Editing a nanobody against an actinomycete carrier domain protein

The target is a carrier domain-containing protein from Actinomycetes, or possibly one domain of it: MTEAVADPRTEQEVRQTIREIVAEVAPEGTDDDVSSTMHLVDDLAFHSLSLLELAFTLEDEFDLPPIDEDIARSIVIVADVEQHVVDELAGRGELAAAQ

The starting binder is a nanobody of 124 residues: QVQLVESGGGLVQPGGSLRLSCVASGFSLDGIRKGMLGWFRQAPGKEREGLSLISLRRDGATSYSDSVKGRFTISRDNAKNTVYLQMNSLKPEDTAVYYCVARIKEDGRWYRYWGQGTQVTVSS

Predicted complex (target, then binder):
Amino acid sequence: MTEAVADPRTEQEVRQTIREIVAEVAPEGTDDDVSSTMHLVDDLAFHSLSLLELAFTLEDEFDLPPIDEDIARSIVIVADVEQHVVDELAGRGELAAAQ
Amino acid sequence: QVQLVESGGGLVQPGGSLRLSCVASGFSLDGIRKGMLGWFRQAPGKEREGLSLISLRRDGATSYSDSVKGRFTISRDNAKNTVYLQMNSLKPEDTAVYYCVARIKEDGRWYRYWGQGTQVTVSS
Repeated sequence: MTEAVADPRTEQEVRQTIREIVAEVAPEGTDDDVSSTMHLVDDLAFHSLSLLELAFTLEDEFDLPPIDEDIARSIVIVADVEQHVVDELAGRGELAAAQ
Repeated sequence: QVQLVESGGGLVQPGGSLRLSCVASGFSLDGIRKGMLGWFRQAPGKEREGLSLISLRRDGATSYSDSVKGRFTISRDNAKNTVYLQMNSLKPEDTAVYYCVARIKEDGRWYRYWGQGTQVTVSS
């Protein structure tokens, strides 16, 4: 893939990609689909450095600015991650319409 | 195939320093726009501990665990396809096998690669 032009993703596609990334980064792995209600630390065993690995991966995947400390403190469940990324992409006009 | 080879481990006295090297092959540090390299360690009978990450994005952002912040420094030399871990003020608690890790995106998916490790022993 040349990366020159890509179709923008819908909000639903973005949220699904985030859950897939969380599943890949999770320290202990998971056999089940990651749900938006799971706690990163309590349910998926994330630690301080694995949370940074997740942040770097999301920043790379979605071309985000660095996730700052205030944002990181508000992130507890998978849905918090999804919402942060969706908000960033929406603010940049980079979400496709549903359908 | 992606390979990571660590070197630079050894025996050192408390308060000493070592510089670990991780030579990458199968990809170029300059050629990857999305990814990171890092260092983990594992002491006998303990879980693997992440130490430091360096982003492969142009800004090269770095991050450290609290256990090594201020003592260890991650860096890279793209011309040598190498990532380093400078370890200063070493303590017996730093005794472990140290692993280089890379997380890179290939064909739309994220993959993680580990080196074979290099032993660091801090003993008086």

The site is mostly helical. It mixes acidic target residues, including Glu24, Glu53, Glu59, Asp60 and Glu61, with hydrophobic ones such as Ile21, Val25, Leu49, Leu52 and Phe56. The nanobody reaches it with its three binding loops, CDR1, CDR2 and CDR3. Numbering runs sequentially along each chain, with no antibody scheme.

Every structure and binding effect here is a computed prediction, not a measurement. Each variant is compared with the parent, meaning the best design so far.

Is the p.Leu53Val variant predicted to strengthen or weaken binding? Neither: predicted binding stays about the same. The binder's Leu53, in CDR2, rests against the target's Leu49, Leu52, Glu53 and Phe56. The shorter valine reaches only Leu49 and Phe56, while the binder's Ser63 picks up Leu52. A smaller hydrophobic residue seems adequate, but with nothing gained, leucine stays.

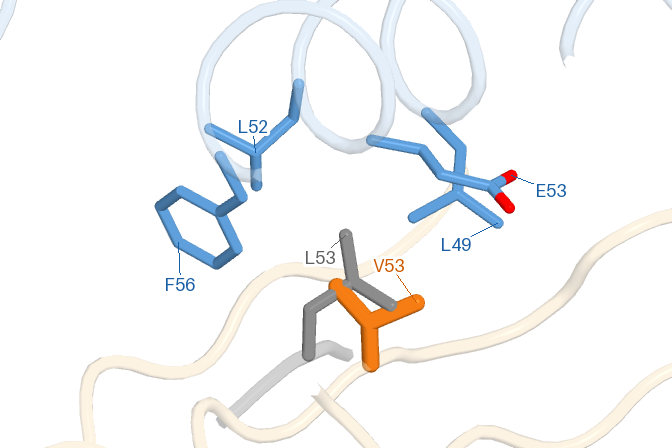
The p.Leu53Val edit, with the old side chain in gray, the new one in orange, and target residues Leu49, Leu52, Glu53 and Phe56 in blue. These views use one predicted model apiece and draw its polar contacts as dashes; only those that persist from model to model count as bonds in the text.

If you tried p.Met36Asn in the binder, what would you anticipate? The prediction is essentially no change. Met36, in CDR1, lies across the target's Glu53, Phe56 and Thr57, whereas asparagine meets only Phe56. Methionine's extra reach apparently adds little, though the parent keeps it.

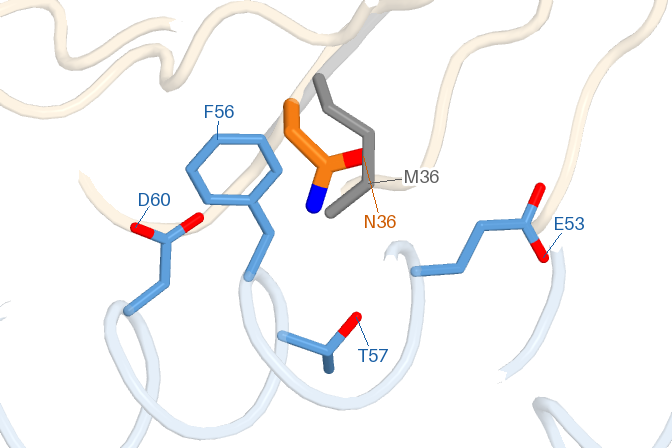
The p.Met36Asn edit beside target residues Glu53, Phe56, Thr57 and Asp60.

True or false: p.Gly35Asn makes the nanobody a weaker binder? True, it is predicted to be much weaker. In the parent, the backbone of CDR1's Gly35 hydrogen-bonds to the target's Asp60. The variant cannot be placed reliably on the target, so there are no new contacts to read. Glycine has no side chain, and this close approach may leave little room for one.

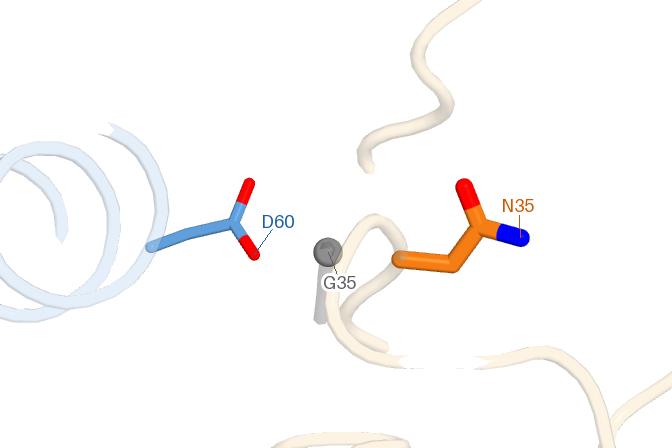
The p.Gly35Asn edit with the target's Asp60.

How would p.Lys34Tyr change the interaction? By the prediction, it hardly would. Lys34, in CDR1, leans on the target's Asp60 and hydrogen-bonds to its backbone. Tyrosine keeps the packing and gives up the hydrogen bond, a loss this parent seems to tolerate. The edit is not carried forward.

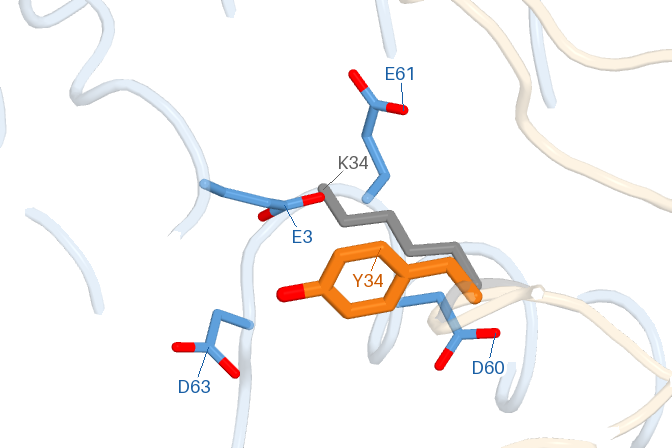
The p.Lys34Tyr edit with target residues Glu3, Asp60, Glu61 and Asp63.

Is it correct to say that p.Arg109Tyr outperforms the parent? No, its computed binding is on par. Neither arginine nor tyrosine at this CDR3 position makes lasting contact with the target, which probably explains why trading a charge for a ring matters so little.

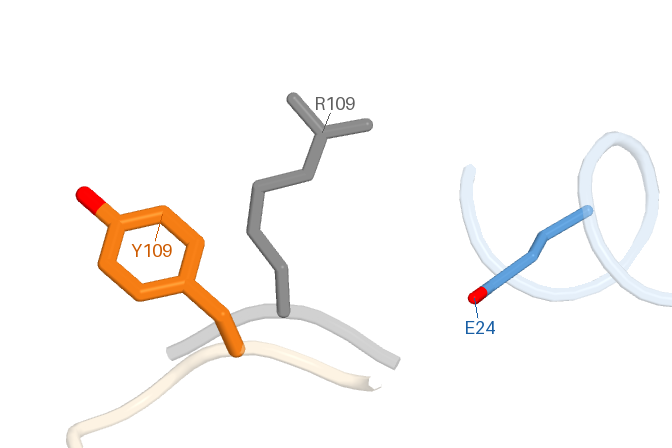
The p.Arg109Tyr edit with the target's Glu24.

What would you expect from p.Leu53Arg? Expect far weaker binding. The binder's leucine covers the target's Leu49, Leu52, Glu53 and Phe56, and with arginine no dependable bound arrangement emerges. Since valine is tolerated, the likely problem is forcing a long, charged side chain onto a mostly oily patch.

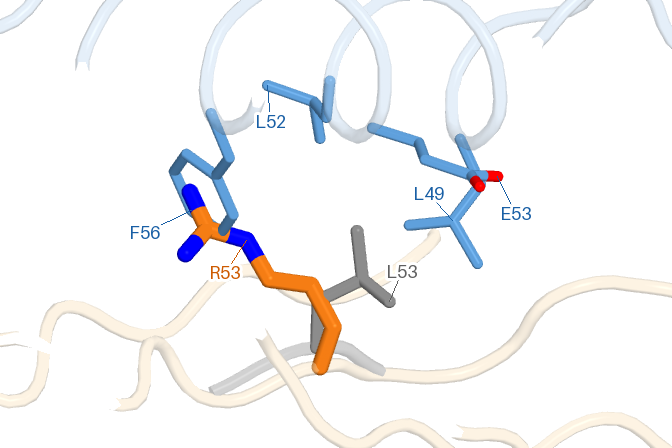
The p.Leu53Arg variant laid onto the parent's pose, with target residues Leu49, Leu52, Glu53 and Phe56.

Is p.Tyr111Arg predicted to strengthen or weaken binding? It is predicted to strengthen it, and this variant becomes the parent. Neither residue at this CDR3 position touches the target steadily. Elsewhere, the binder's Arg57 gains a salt bridge to the target's Glu59, while its Arg103 loses a salt bridge to Glu24 and a hydrogen bond to Thr57. Added positive charge may suit an acidic target, but the contacts do not clearly explain the gain.

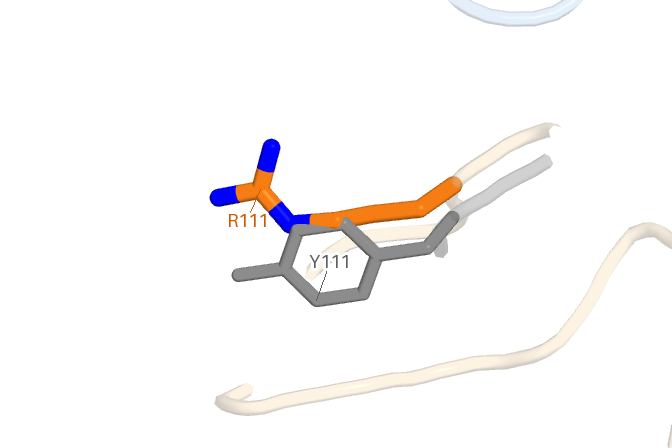
The p.Tyr111Arg edit, with no target residue near enough to draw.

If you tried p.Arg57Trp, what outcome would you anticipate? A decline in predicted binding. The binder's Arg57, in CDR2, forms salt bridges with the target's Glu59 and Asp60, while tryptophan only grazes Asp60. The binder's Arg103 recovers its links to Glu24 and Thr57 but slips off Val25. A neutral ring seems a poor substitute for the charge pairing.

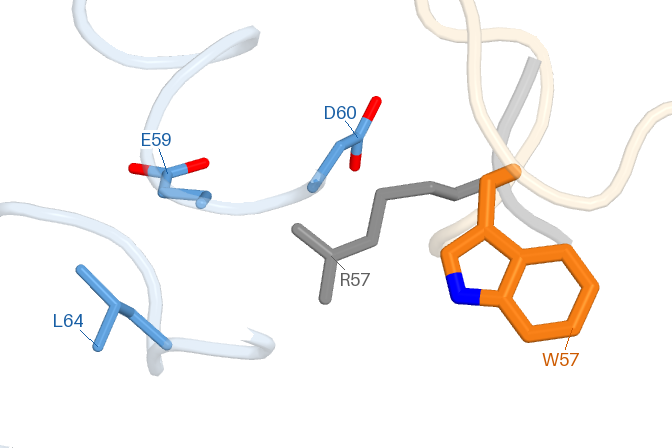
The p.Arg57Trp edit with target residues Glu59, Asp60 and Leu64.

True or false: p.Lys34Tyr weakens binding when made on the parent carrying Arg111? True, modelled binding is weaker. Here Lys34 has a salt bridge to the target's Asp63 as well as its hydrogen bond to the Asp60 backbone, and tyrosine merely packs against Asp60. The binder's Arg57, Arg103 and Trp110 also let go of the target's Glu59, Val25 and Ile21, respectively. An edit that was neutral before may now have more to disrupt.

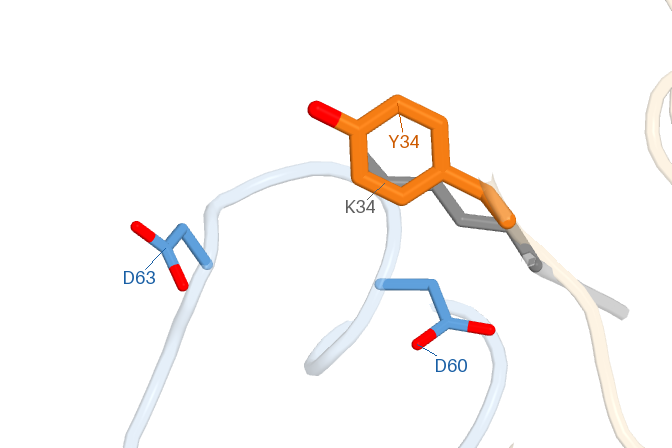
The p.Lys34Tyr edit with target residues Asp60 and Asp63.

How would p.Gly35His change the interaction? It is predicted to weaken it. Glycine's backbone hydrogen bond to the target's Asp60 disappears, and histidine just brushes that residue. A new contact between the binder's Ser55 and the target's Phe56 does not make up the difference. Together with the asparagine result, this suggests that CDR1 needs glycine's small size or backbone freedom here.

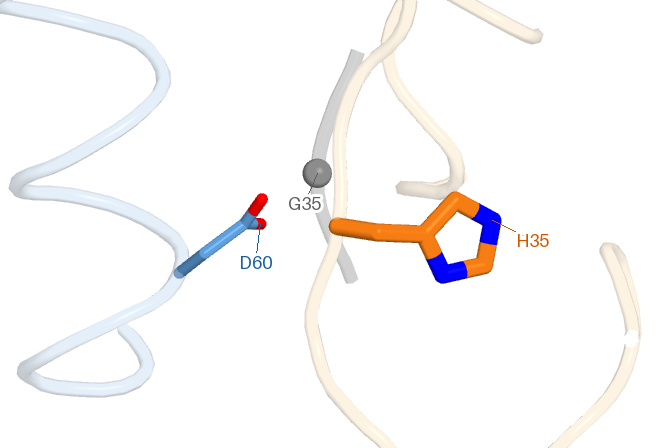
The p.Gly35His edit beside the target's Asp60.

Is it correct to say that p.Arg103Val outperforms the parent? Yes, it is predicted to bind better, and it becomes the new parent. Arg103, in CDR3, hydrogen-bonds to the backbone of the target's Glu24, touches Val25 and pairs with Glu53. Valine drops the polar links and nestles against Val25 and Glu53. Meanwhile the binder's Arg112 gains packing against Val25 and backbone-mediated hydrogen bonds with Glu24 and Ala26. The compact side chain plausibly lets the loop settle closer, outweighing the lost salt bridge.

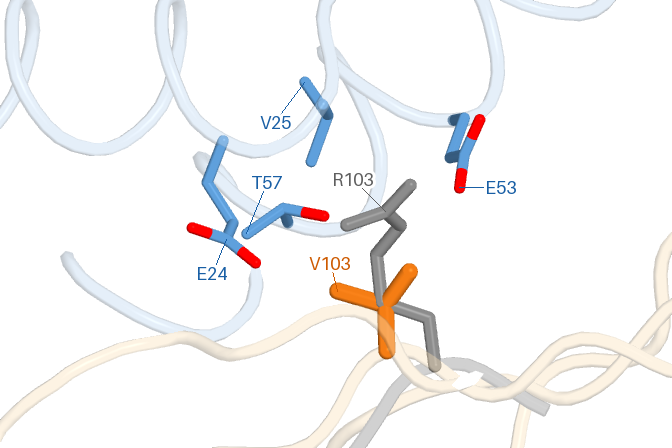
The p.Arg103Val edit with target residues Glu24, Val25, Glu53 and Thr57.

What would you expect if p.Lys34Asn were applied? Expect weaker binding. Like tyrosine, asparagine stays against the target's Asp60 without making lysine's hydrogen bond to its backbone. The binder's Val103 also loses touch with the target's Glu53. These losses appear to outweigh new contacts from the binder's Phe40, Leu53 and Arg57 to the target's Glu53, Phe56 and Asp63, respectively.

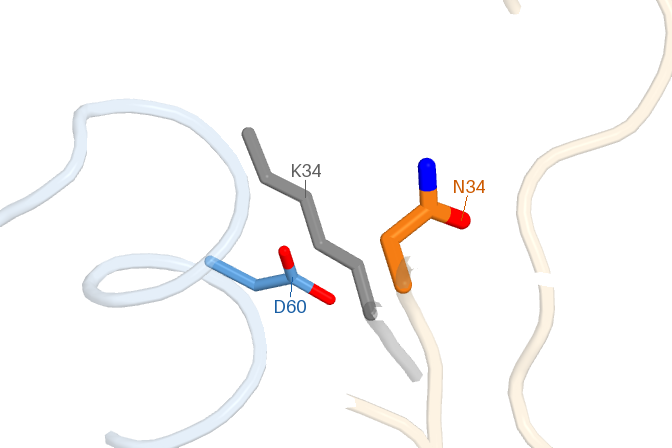
The p.Lys34Asn edit with the target's Asp60.

Is p.Lys105Ser predicted to strengthen or weaken binding? It is predicted to weaken it. Lys105, in CDR3, forms a salt bridge with the target's Glu61, and the short, uncharged serine finds no stable partner. No other contact changes, so the missing charge pair is the likely cause.

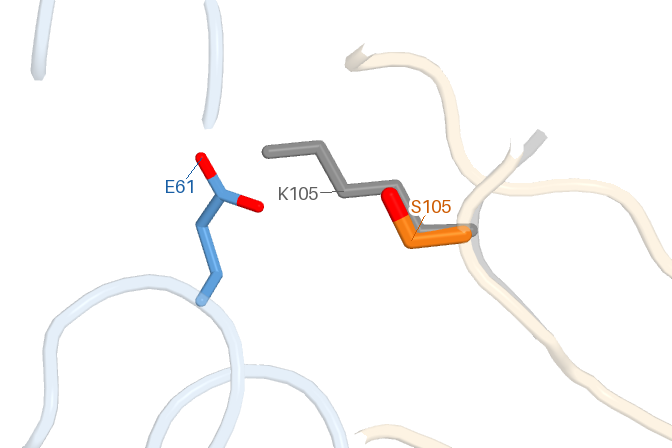
The p.Lys105Ser edit with the target's Glu61.

If you tried p.Val103Ala, what would you anticipate? A steep decline in computed binding. Valine fits against the target's Val25 and Glu53, while alanine loses Val25 and scarcely reaches Glu53. With both arginine and alanine behind valine, this position seems to need enough bulk to fill the space without holding the loop away.

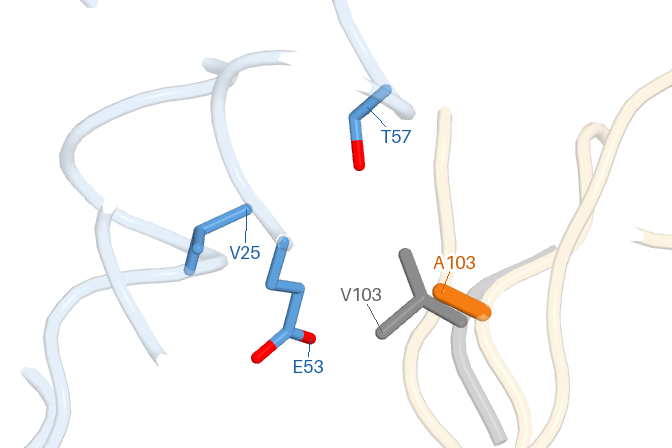
The p.Val103Ala edit with target residues Val25, Glu53 and Thr57.

True or false: p.Arg57Leu makes a weaker binder? True, according to the prediction. Leucine sits against the target's Asp60 but cannot form arginine's salt bridges with Glu59 and Asp60. Tryptophan and leucine differ in shape yet both fall short, which points to charge as the useful feature in these parents.

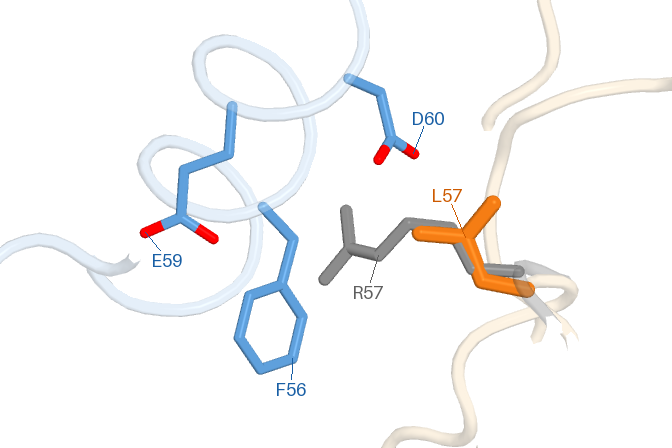
The p.Arg57Leu edit with target residues Phe56, Glu59 and Asp60.

How would p.Ser55Arg change the interaction? It is predicted to strengthen it greatly, and the variant takes over as parent. Ser55, in CDR2, has no consistent contact with the target. Arginine lies along the target's Phe56, hydrogen-bonds to its backbone and forms salt bridges with Glu59 and Asp60. The binder's Leu53 also regains Phe56, while its Arg57 gives up the bridge to Asp60. Arginine brings both a hydrocarbon stalk and a charged tip, and this variant alone cannot say which matters more.

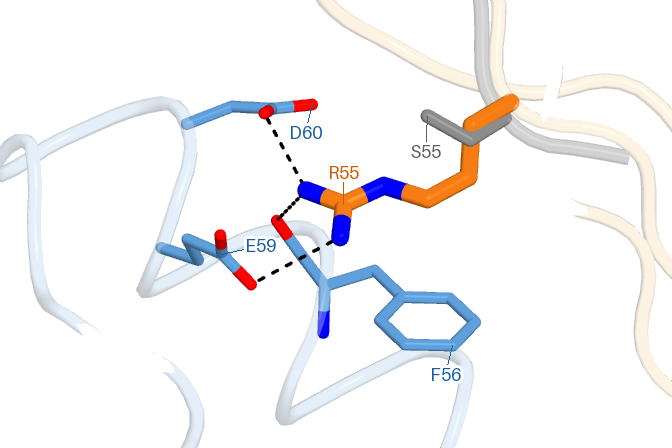
The p.Ser55Arg edit with target residues Phe56, Glu59 and Asp60.

Is it correct to say that p.Arg55Leu outperforms the parent? No, predicted binding is about level, so arginine stays. Leucine keeps the packing against the target's Phe56 but none of the polar bonds. The binder's Arg57 resumes its bridge to Asp60, and its Arg48 gains a backbone hydrogen bond to the target's Glu28. Covering Phe56 may be the main job here, at least when a neighbor can supply the charge.

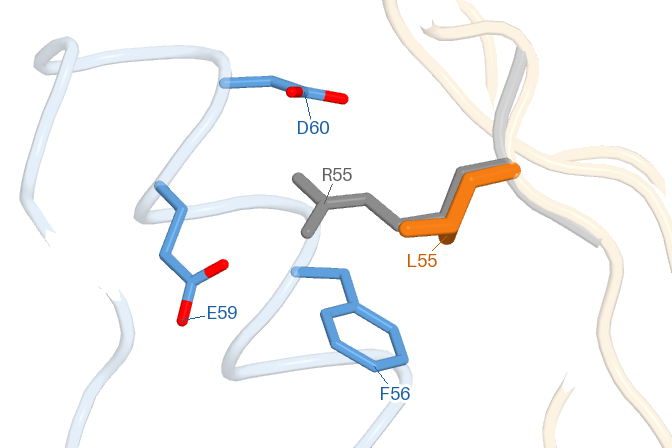
The p.Arg55Leu edit with target residues Phe56, Glu59 and Asp60.

What would you expect from p.Arg55Gly? Expect much weaker binding. Glycine loses arginine's hold on the target's Phe56, Glu59 and Asp60. The binder's Arg57 again bridges to Asp60, but that is not enough. Arginine and leucine do well where serine and glycine do poorly, which supports packing against Phe56 as the main benefit.

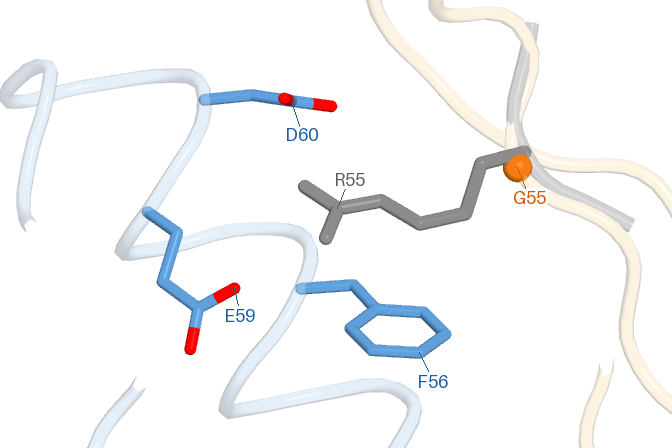
The p.Arg55Gly edit with target residues Phe56, Glu59 and Asp60.

The best design carries p.Ser55Arg, p.Arg103Val and p.Tyr111Arg. It is predicted to bind far better than the starting nanobody, and its interface is modelled with confidence.

Its sequence is: QVQLVESGGGLVQPGGSLRLSCVASGFSLDGIRKGMLGWFRQAPGKEREGLSLIRLRRDGATSYSDSVKGRFTISRDNAKNTVYLQMNSLKPEDTAVYYCVAVIKEDGRWRRYWGQGTQVTVSS

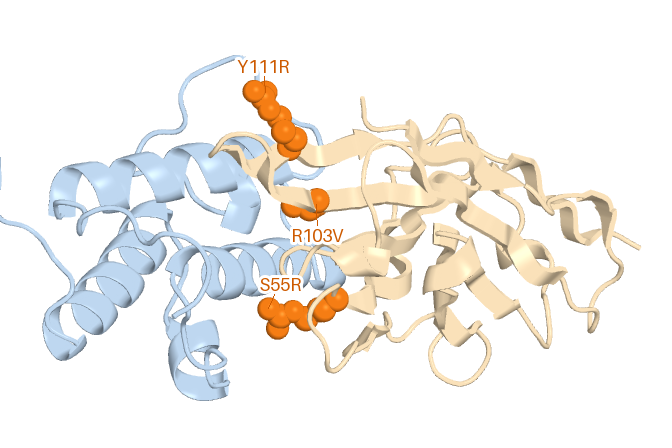
The whole final complex, with the target in pale blue, the binder in pale orange and the side chains that differ from the start as orange spheres.

So what does this target want? The predictions favor a binder that covers the hydrophobic spots among its acids. That means a substantial side chain at binder position 55, arginine or leucine, against the target's Phe56. It also means leucine or valine at 53 over the target's Leu49 and Phe56, and valine at 103 against its Val25. The binder's Trp110 and Arg112 make broad contacts too, though no variant tests them.

Around that packing, the predictions favor positive charge on the binder: Lys34 by the target's Asp60 and Asp63, Lys105 by Glu61, and an arginine within reach of Glu59 and Asp60, supplied first by position 57 and finally by 55. The binder's Arg111 helps without steady contact. They argue against replacing the binder's Gly35, shrinking 55 or 103 to a tiny residue, removing the charge at 34 or 105, and putting arginine on the oily patch at 53, however acidic the surrounding surface is.